# Side-chain swaps in a minibinder against a DUF2442 protein

The target was a bacterial DUF2442 domain-containing protein, possibly one domain of a longer chain. Its site combined an exposed strand with neighboring helices and loops.

Target sequence: MSSLAKAVSFDASTMWVDFTDGRKLGVPMAYFPRLLKAEPEQRLRYEISGGGSGLHWDELDEDISVENLLLSIGDRTKSHLLAA

Starting 94-residue minibinder: SNLRIRVAFLPGRDKNGEVGLYIFSAEVIDENGKEVSKKASKEIKKEVIRELRKEYPGVIPAKDENAPVIAIVFNDKKQAIESLKEFIELYKRQ

A model of the two together, with the target as the first chain:
Amino acid sequence: MSSLAKAVSFDASTMWVDFTDGRKLGVPMAYFPRLLKAEPEQRLRYEISGGGSGLHWDELDEDISVENLLLSIGDRTKSHLLAA
Amino acid sequence: SNLRIRVAFLPGRDKNGEVGLYIFSAEVIDENGKEVSKKASKEIKKEVIRELRKEYPGVIPAKDENAPVIAIVFNDKKQAIESLKEFIELYKRQ
């Protein structure tokens, strides 16, 4: 997927990533403990890097590749969540 | 016209090992993210699953669970189907 992030936002449980092509990805914050534990204002202090391919929270020492976000979610859900 | 589609899903394998998606919901939503009608959402969920299953038999409807799920908001049905196929292919290569 040629998905480039242009904005990130949060609700109570979910990180939402807006892509340049209009799609919006929602990922549970539970997959990212550093984001889950952070204060709301810390979550909003991110930088978009690589023209949209990366997300960085310097205060949280958190680095998320948009491509790896999709792949890592697959890896995380593959072995655990789909047993249901 | 300005209606979008929000699909909640998880990737995985069914009991036969087929890679696919558990589709928990598909909703037709307005610009504010509010569901337009349950009838439209029920119809779009059936249609999305039907189209995906033509190539990916491992795509099945799933019960609503309290577990965290992935959601993607798509611009329309065509984008939803094409993007979810790409997601399945990406997952398969893992």
């Amino acid at each position: 997927m040629s998905s480039l992030a242009k904005a990130v936002s949060f609700d109570a449980s979910t990180m939402w990533v807006d892509f340049t092509d209009g799609r919006k990805l929602g990922v549970p914050m539970a997959y990212f403990p550093r984001l889950l534990k952070a204060e709301p204002e810390q979550r909003l202090r991110y930088e978009i890097s690589g023209g949209g391919s990366g997300l960085h929270w310097d205060e949280l020492d958190e680095d998320i590749s948009v491509e790896n976000l999709l792949l890592s979610i697959g890896d995380r859900t593959k072995s655990h969540l789909l047993a249901a | 016209s300005n209606l979008r589609i929000r699909v909640a899903f998880l990737p995985g394998r069914d009991k036969n090992g087929e890679v696919g998606l558990y589709i928990f919901s598909a909703e037709v939503i307005d610009e504010n993210g509010k569901e337009v009608s349950k009838k439209a959402s029920k119809e779009i969920k059936k249609e999305v699953i039907r189209e995906l299953r033509k190539e990916y038999p491992g795509v099945i409807p799933a019960k609503d669970e309290n577990a965290p799920v992935i959601a993607i908001v798509f611009n329309d049905k065509k984008q939803a189907i094409e993007s979810l196929k790409e997601f399945i292919e990406l997952y398969k290569r893992q």

The binder's fourth strand paired with target Lys24 and Gly26, while its second helix lay against target Met1, Arg23, Leu70 and Leu71. All structures and binding effects here were computed and would need experiments to confirm them.

Each candidate was built from, and compared with, the best design so far, called the reference. Residues belong to the binder unless marked as the target's.

## Phe87→Ile

Phe87, on the second helix, rested against target Leu70. Swapping it for isoleucine was predicted to boost binding greatly, and this candidate became the reference. Ile87 kept that contact and reached target Met1, whose backbone gained a hydrogen bond from Glu86 as the binder shifted. The smaller hydrophobic side chain probably let the helix settle better.

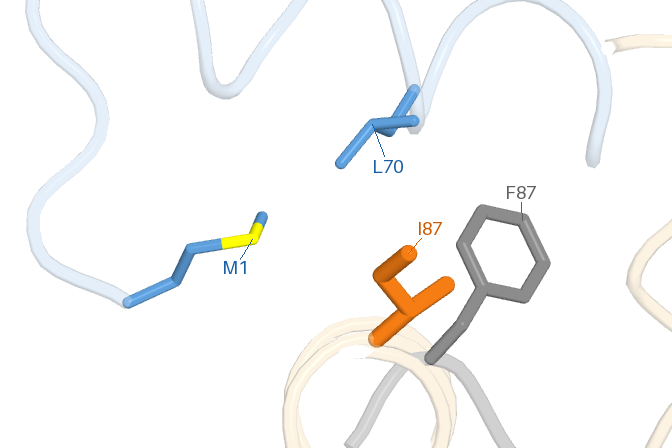
Phe87→Ile, with the old side chain gray, the new one orange, and target Met1 and Leu70 blue. Here and below, any dashes link polar atoms that lie close in one sampled model; the text counts only contacts that most of the models share.

## Phe9→Tyr and Val73→Glu

Phe9, on the first strand, had no steady partner; Val73, on the fourth, touched target Lys24 and bonded to its backbone. The calculation favored the pair, and both were carried forward. Tyr9 met target Leu71, while Glu73 kept the backbone bond and lay against target Trp16. Either contact, or the accompanying repositioning, could have helped.

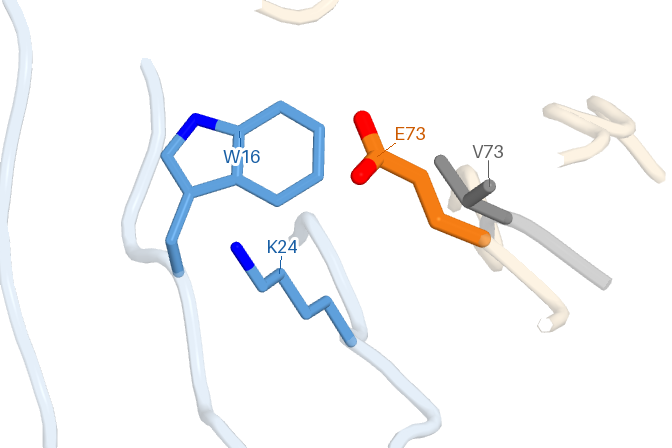
Val73→Glu beside target Trp16 and Lys24.

## Ala71→Lys and Ser83→Val

Ala71 paired backbones with target Gly26, and helical Ser83 hydrogen-bonded to target Arg23. These swaps were predicted to be deleterious and were dropped. Lys71 preserved the pairing, but Val83, lacking a hydroxyl, merely touched the arginine. The lost hydrogen bond was a plausible cause, though lysine may have contributed.

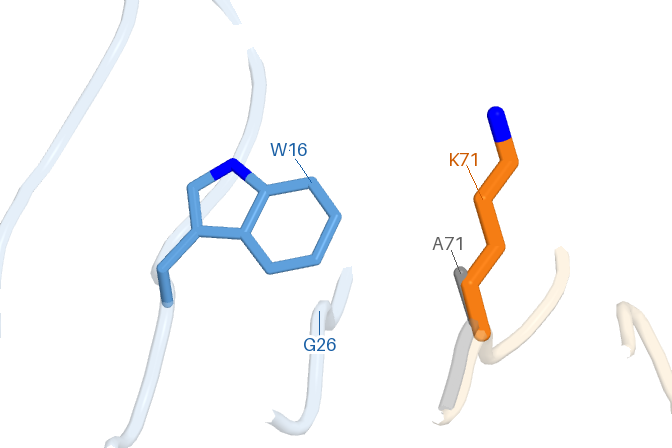
Ala71→Lys with target Trp16 and Gly26.

## Ile72→Val and Glu73→Asp

On the pairing strand, Ile72 grazed target Lys24, Leu25 and Leu70, while Glu73 contacted target Trp16 and the Lys24 backbone. Shortening both was predicted to be neutral, so the reference stood. Val72 met target Arg23 and Leu25; Asp73 kept the backbone bond but lost the tryptophan. Gains and losses may have balanced.

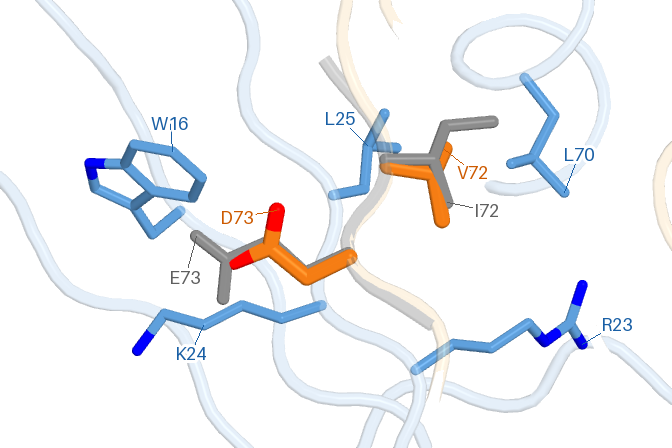
Ile72→Val and Glu73→Asp among target Trp16, Arg23, Lys24, Leu25 and Leu70.

## Asn75→Arg and Tyr91→Phe

Loop residue Asn75 bonded to the backbone of target Asp21 and touched target Gly22; helical Tyr91 leaned on target Leu71. The calculation strongly disfavored this candidate, and neither swap was kept. Arg75 retained only the glycine contact, while Phe91 added target Ile73. Losing asparagine's short-range hydrogen bond seemed the likelier cost, although neither swap was isolated.

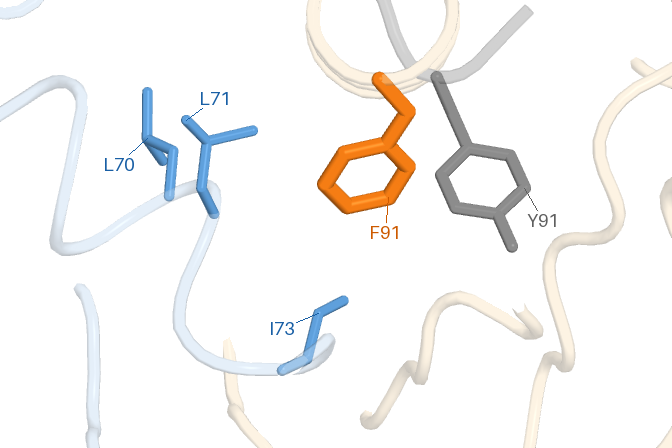
Tyr91→Phe near target Leu70, Leu71 and Ile73.

## Ile70→Leu and Ile72→Trp

Strand residue Ile70 sat against target Leu25, Val27 and Leu70, and Ile72 skimmed target Lys24, Leu25 and Leu70. Predicted binding was essentially unchanged, as was the reference. The new leucine touched target Val27 and Ser72, while Trp72 spread across target Phe19, Arg23, Leu25 and Leu70. Losses elsewhere, including Gln79's bond to target Asp21, may have offset the ring's broader contact.

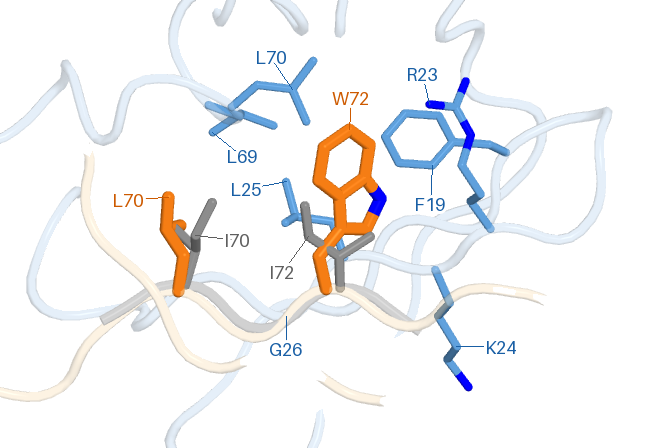
Ile70→Leu and Ile72→Trp with target residues including Phe19, Arg23, Leu25 and Leu70.

## Ser83→Gly

Ser83 hydrogen-bonded to target Arg23. Removing its side chain was predicted to diminish binding sharply, so serine stayed. Gly83 only brushed target Met1, and Ile87 lost target Leu70. The missing hydroxyl probably mattered, and glycine's flexibility may also have loosened the helix.

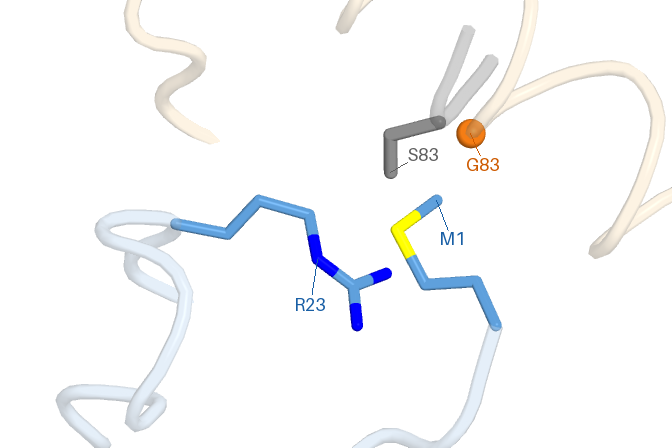
Ser83→Gly with target Met1 and Arg23.

## Ile70→Val and Glu82→Asp

Ile70 contacted target Leu25, Val27 and Leu70, whereas helical Glu82 had no lasting partner. The pair was disfavored by the calculation and set aside. Val70 touched target Leu25 and Ile73 but lost its other partners, and Asp82 remained unengaged. Valine's shorter reach may have filled the hydrophobic patch less well, though aspartate also suits helices less than glutamate does.

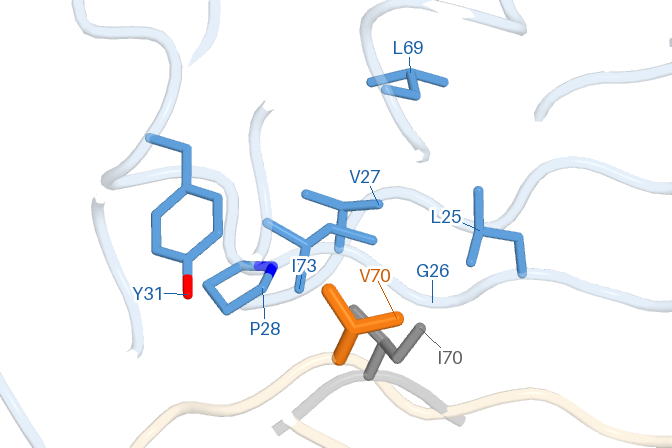
Ile70→Val with target residues including Leu25, Val27 and Ile73.

## Ile72→Arg

Ile72 lay in light contact with target Lys24, Leu25 and Leu70. Arginine here was predicted to be highly deleterious and was not kept. The binder could not be placed reliably, leaving no contacts to interpret. A positive charge might have been unwelcome beside the target's leucines and its Arg23.

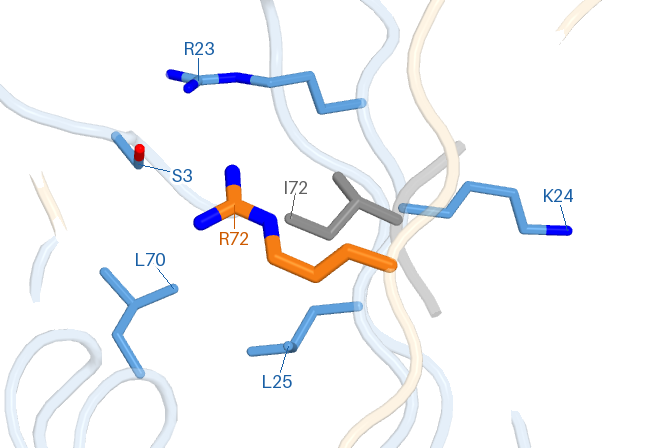
Ile72→Arg with target Ser3, Arg23, Lys24, Leu25 and Leu70.

## Ile72→Glu

The same isoleucine, loosely adjoining target Lys24, Leu25 and Leu70, next became glutamate. This swap was predicted to diminish binding, and the reference held. Glu72 formed a salt bridge with target Arg23 and touched target Leu25, but the binder moved and Ile70 lost target Leu25 and Val27. The charge pair apparently did not repay the lost hydrophobic contact.

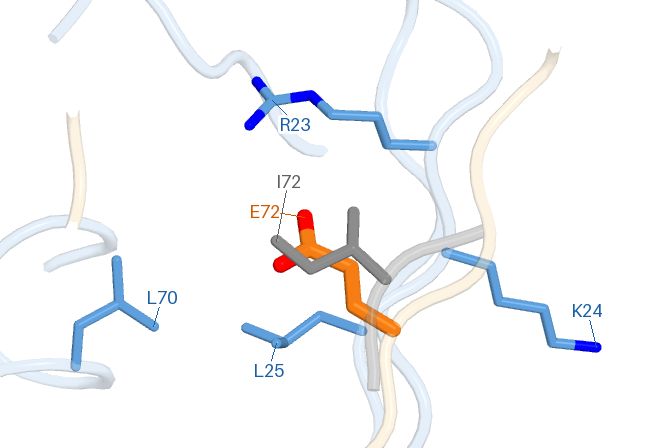
Ile72→Glu beside target Arg23, Lys24, Leu25 and Leu70.

## Ser83→Arg and Ile87→Phe

Ser83 bonded to target Arg23, and Ile87, a helical turn away, touched target Leu70. Enlarging both was heavily disfavored by the calculation, and neither swap survived. No dependable bound arrangement emerged. Arginine may have repelled the target's arginine, while phenylalanine reversed an earlier favorable swap.

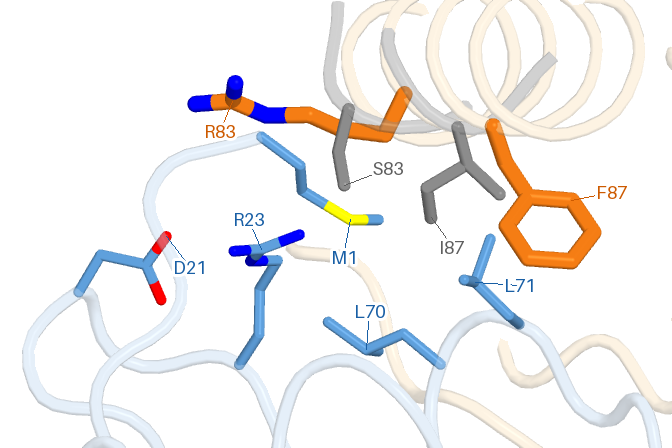
Ser83→Arg and Ile87→Phe with target Met1, Asp21, Arg23, Leu70 and Leu71.

## Val69→Pro and Tyr91→Phe

Val69, in the loop before the pairing strand, grazed target Gly26, Pro28 and Tyr31; Tyr91 rested on target Leu71. Together the swaps were predicted to be beneficial, giving a new reference. Pro69 brushed target Pro28, and Phe91 kept the leucine contact. As the binder shifted, Arg4 and Tyr9 bonded to the backbones of target Gly22 and Leu70, respectively, and Pro11 met target Leu71. Proline may have stiffened the loop, but its share could not be separated from phenylalanine's.

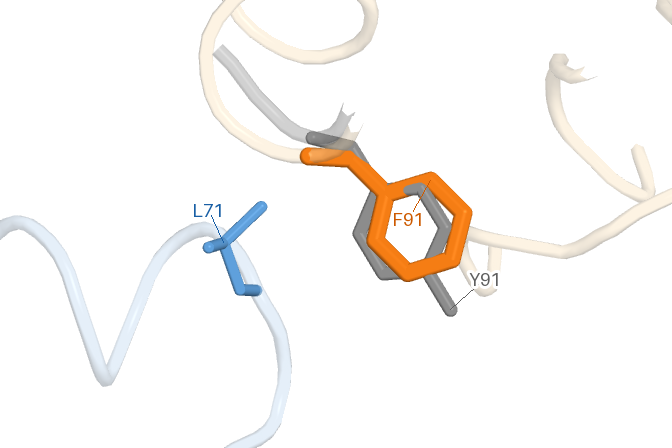
Tyr91→Phe beside target Leu71.

## Glu82→Leu and Ile87→Arg

Glu82 now skimmed target Met1, while Ile87 still met target Leu70. This candidate was predicted to diminish binding greatly and was discarded. Both new residues kept those partners, but the binder moved, separating Tyr9 and Ile70 from target Leu70. Placing a charge against that hydrophobic residue was the likelier problem, though it was not tested alone.

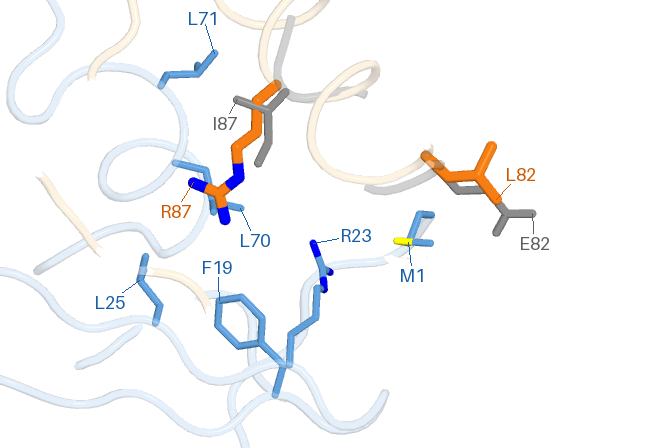
Glu82→Leu and Ile87→Arg with target residues including Met1, Leu70 and Leu71.

## Tyr9→Phe and Ser83→Gly

Tyr9 hydrogen-bonded to the backbone of target Leu70; Ser83 bonded to target Arg23 and touched target Met1. The swaps were predicted to be strongly deleterious, leaving the reference in place. With the hydroxyls gone, both bonds disappeared. Glycine had already fared badly alone, so any added cost of Phe9 remained uncertain.

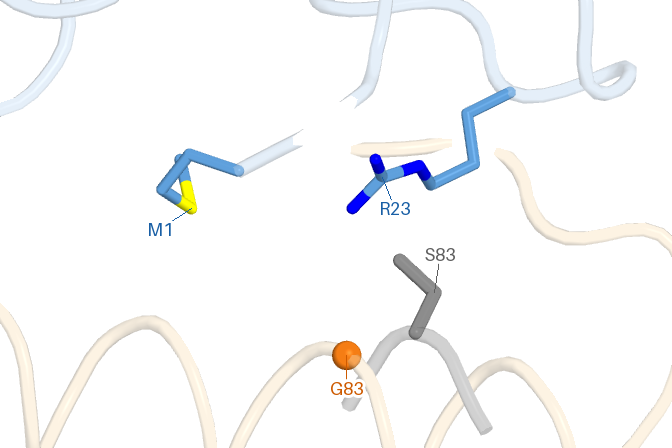
Ser83→Gly near target Met1 and Arg23.

## Ala71→Tyr and Leu90→Tyr

Ala71 paired with target Gly26, and helical Leu90 contacted target Glu67 and Leu71. The calculation disfavored the two tyrosines, and neither was adopted. Tyr71 added target Trp16, but Tyr90 lost the glutamate, and Tyr9 and Pro11 lost their contacts with target Leu70 and Leu71. Either bulky ring could have displaced the binder.

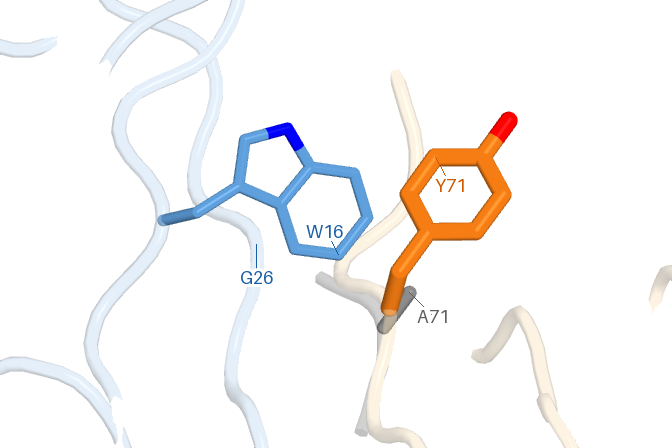
Ala71→Tyr beside target Trp16 and Gly26.

## Ile70→Tyr and Gln79→Asn

Ile70 touched target Val27, Leu70 and Ser72; helical Gln79 bonded to the backbone of target Asp21 and lay along target Arg23. The pair was predicted to diminish binding severely and was dropped. Tyr70 made broad contact, including a hydrogen bond to target Ser72, yet both it and Ile87 lost target Leu70. Asn79 lost the backbone bond and scarcely reached the arginine. The larger ring, the shorter amide, or both could have been responsible.

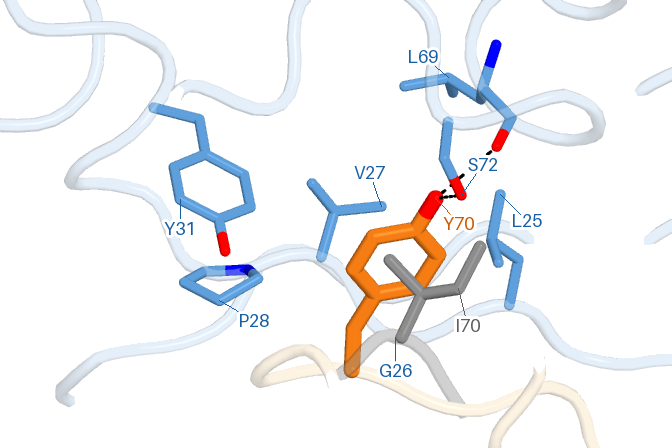
Ile70→Tyr with target residues including Leu25, Val27, Pro28, Tyr31 and Ser72.

## Ala71→Thr

Ala71 held target Gly26 through its backbone. Threonine was predicted to be neutral, so alanine remained. Thr71 preserved the bond and added contact with target Trp16, which apparently contributed little.

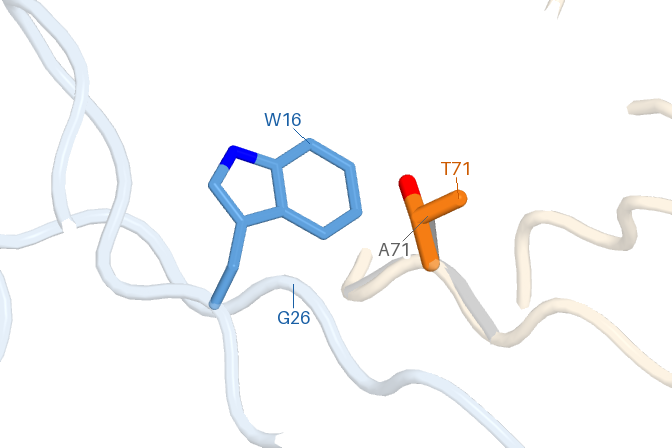
Ala71→Thr with target Trp16 and Gly26.

## The final design and what the predictions favored

The best design overall carried Phe9→Tyr, Val69→Pro, Val73→Glu, Phe87→Ile and Tyr91→Phe. Together these were predicted to boost binding greatly over the start, with a confidently modelled interface.

Final sequence: SNLRIRVAYLPGRDKNGEVGLYIFSAEVIDENGKEVSKKASKEIKKEVIRELRKEYPGVIPAKDENAPPIAIEFNDKKQAIESLKEIIELFKRQ

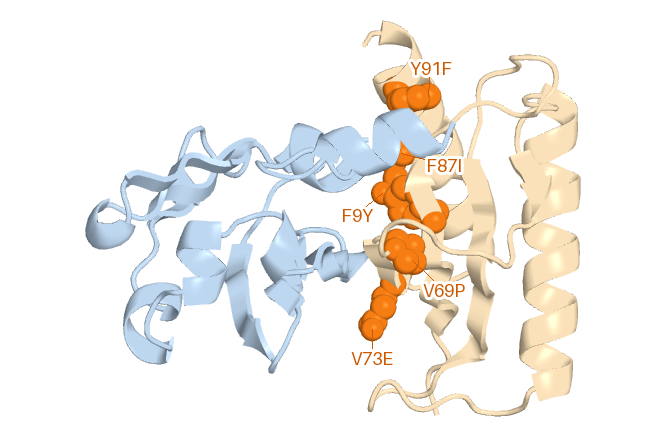
The final complex, with the target pale blue, the binder pale orange, and side chains differing from the start as orange spheres.

The predictions favored a strand paired through binder positions 71 and 73 with target Gly26 and Lys24, alongside hydrophobic cover for target Val27, Leu70 and Leu71. Ile70, Ile87, Leu90 and Phe91 supplied much of that cover, with the clearest evidence for a compact aliphatic side chain at 87. Position 71 accepted small residues, and position 72 tolerated hydrophobic ones of varied size. Tyr9, Pro69, Glu73 and Phe91 were favored only as members of pairs.

Around target Asp21 and Arg23, the predictions favored neutral hydrogen-bonding side chains of suitable reach: serine at binder position 83 and, less certainly, asparagine at 75 and glutamine at 79. They argued against either charge at 72, glycine at 83 and phenylalanine at 87. Paired swaps also cast doubt on arginine at 87 and bulky residues at 70 or 71, where added contacts came at the expense of existing ones.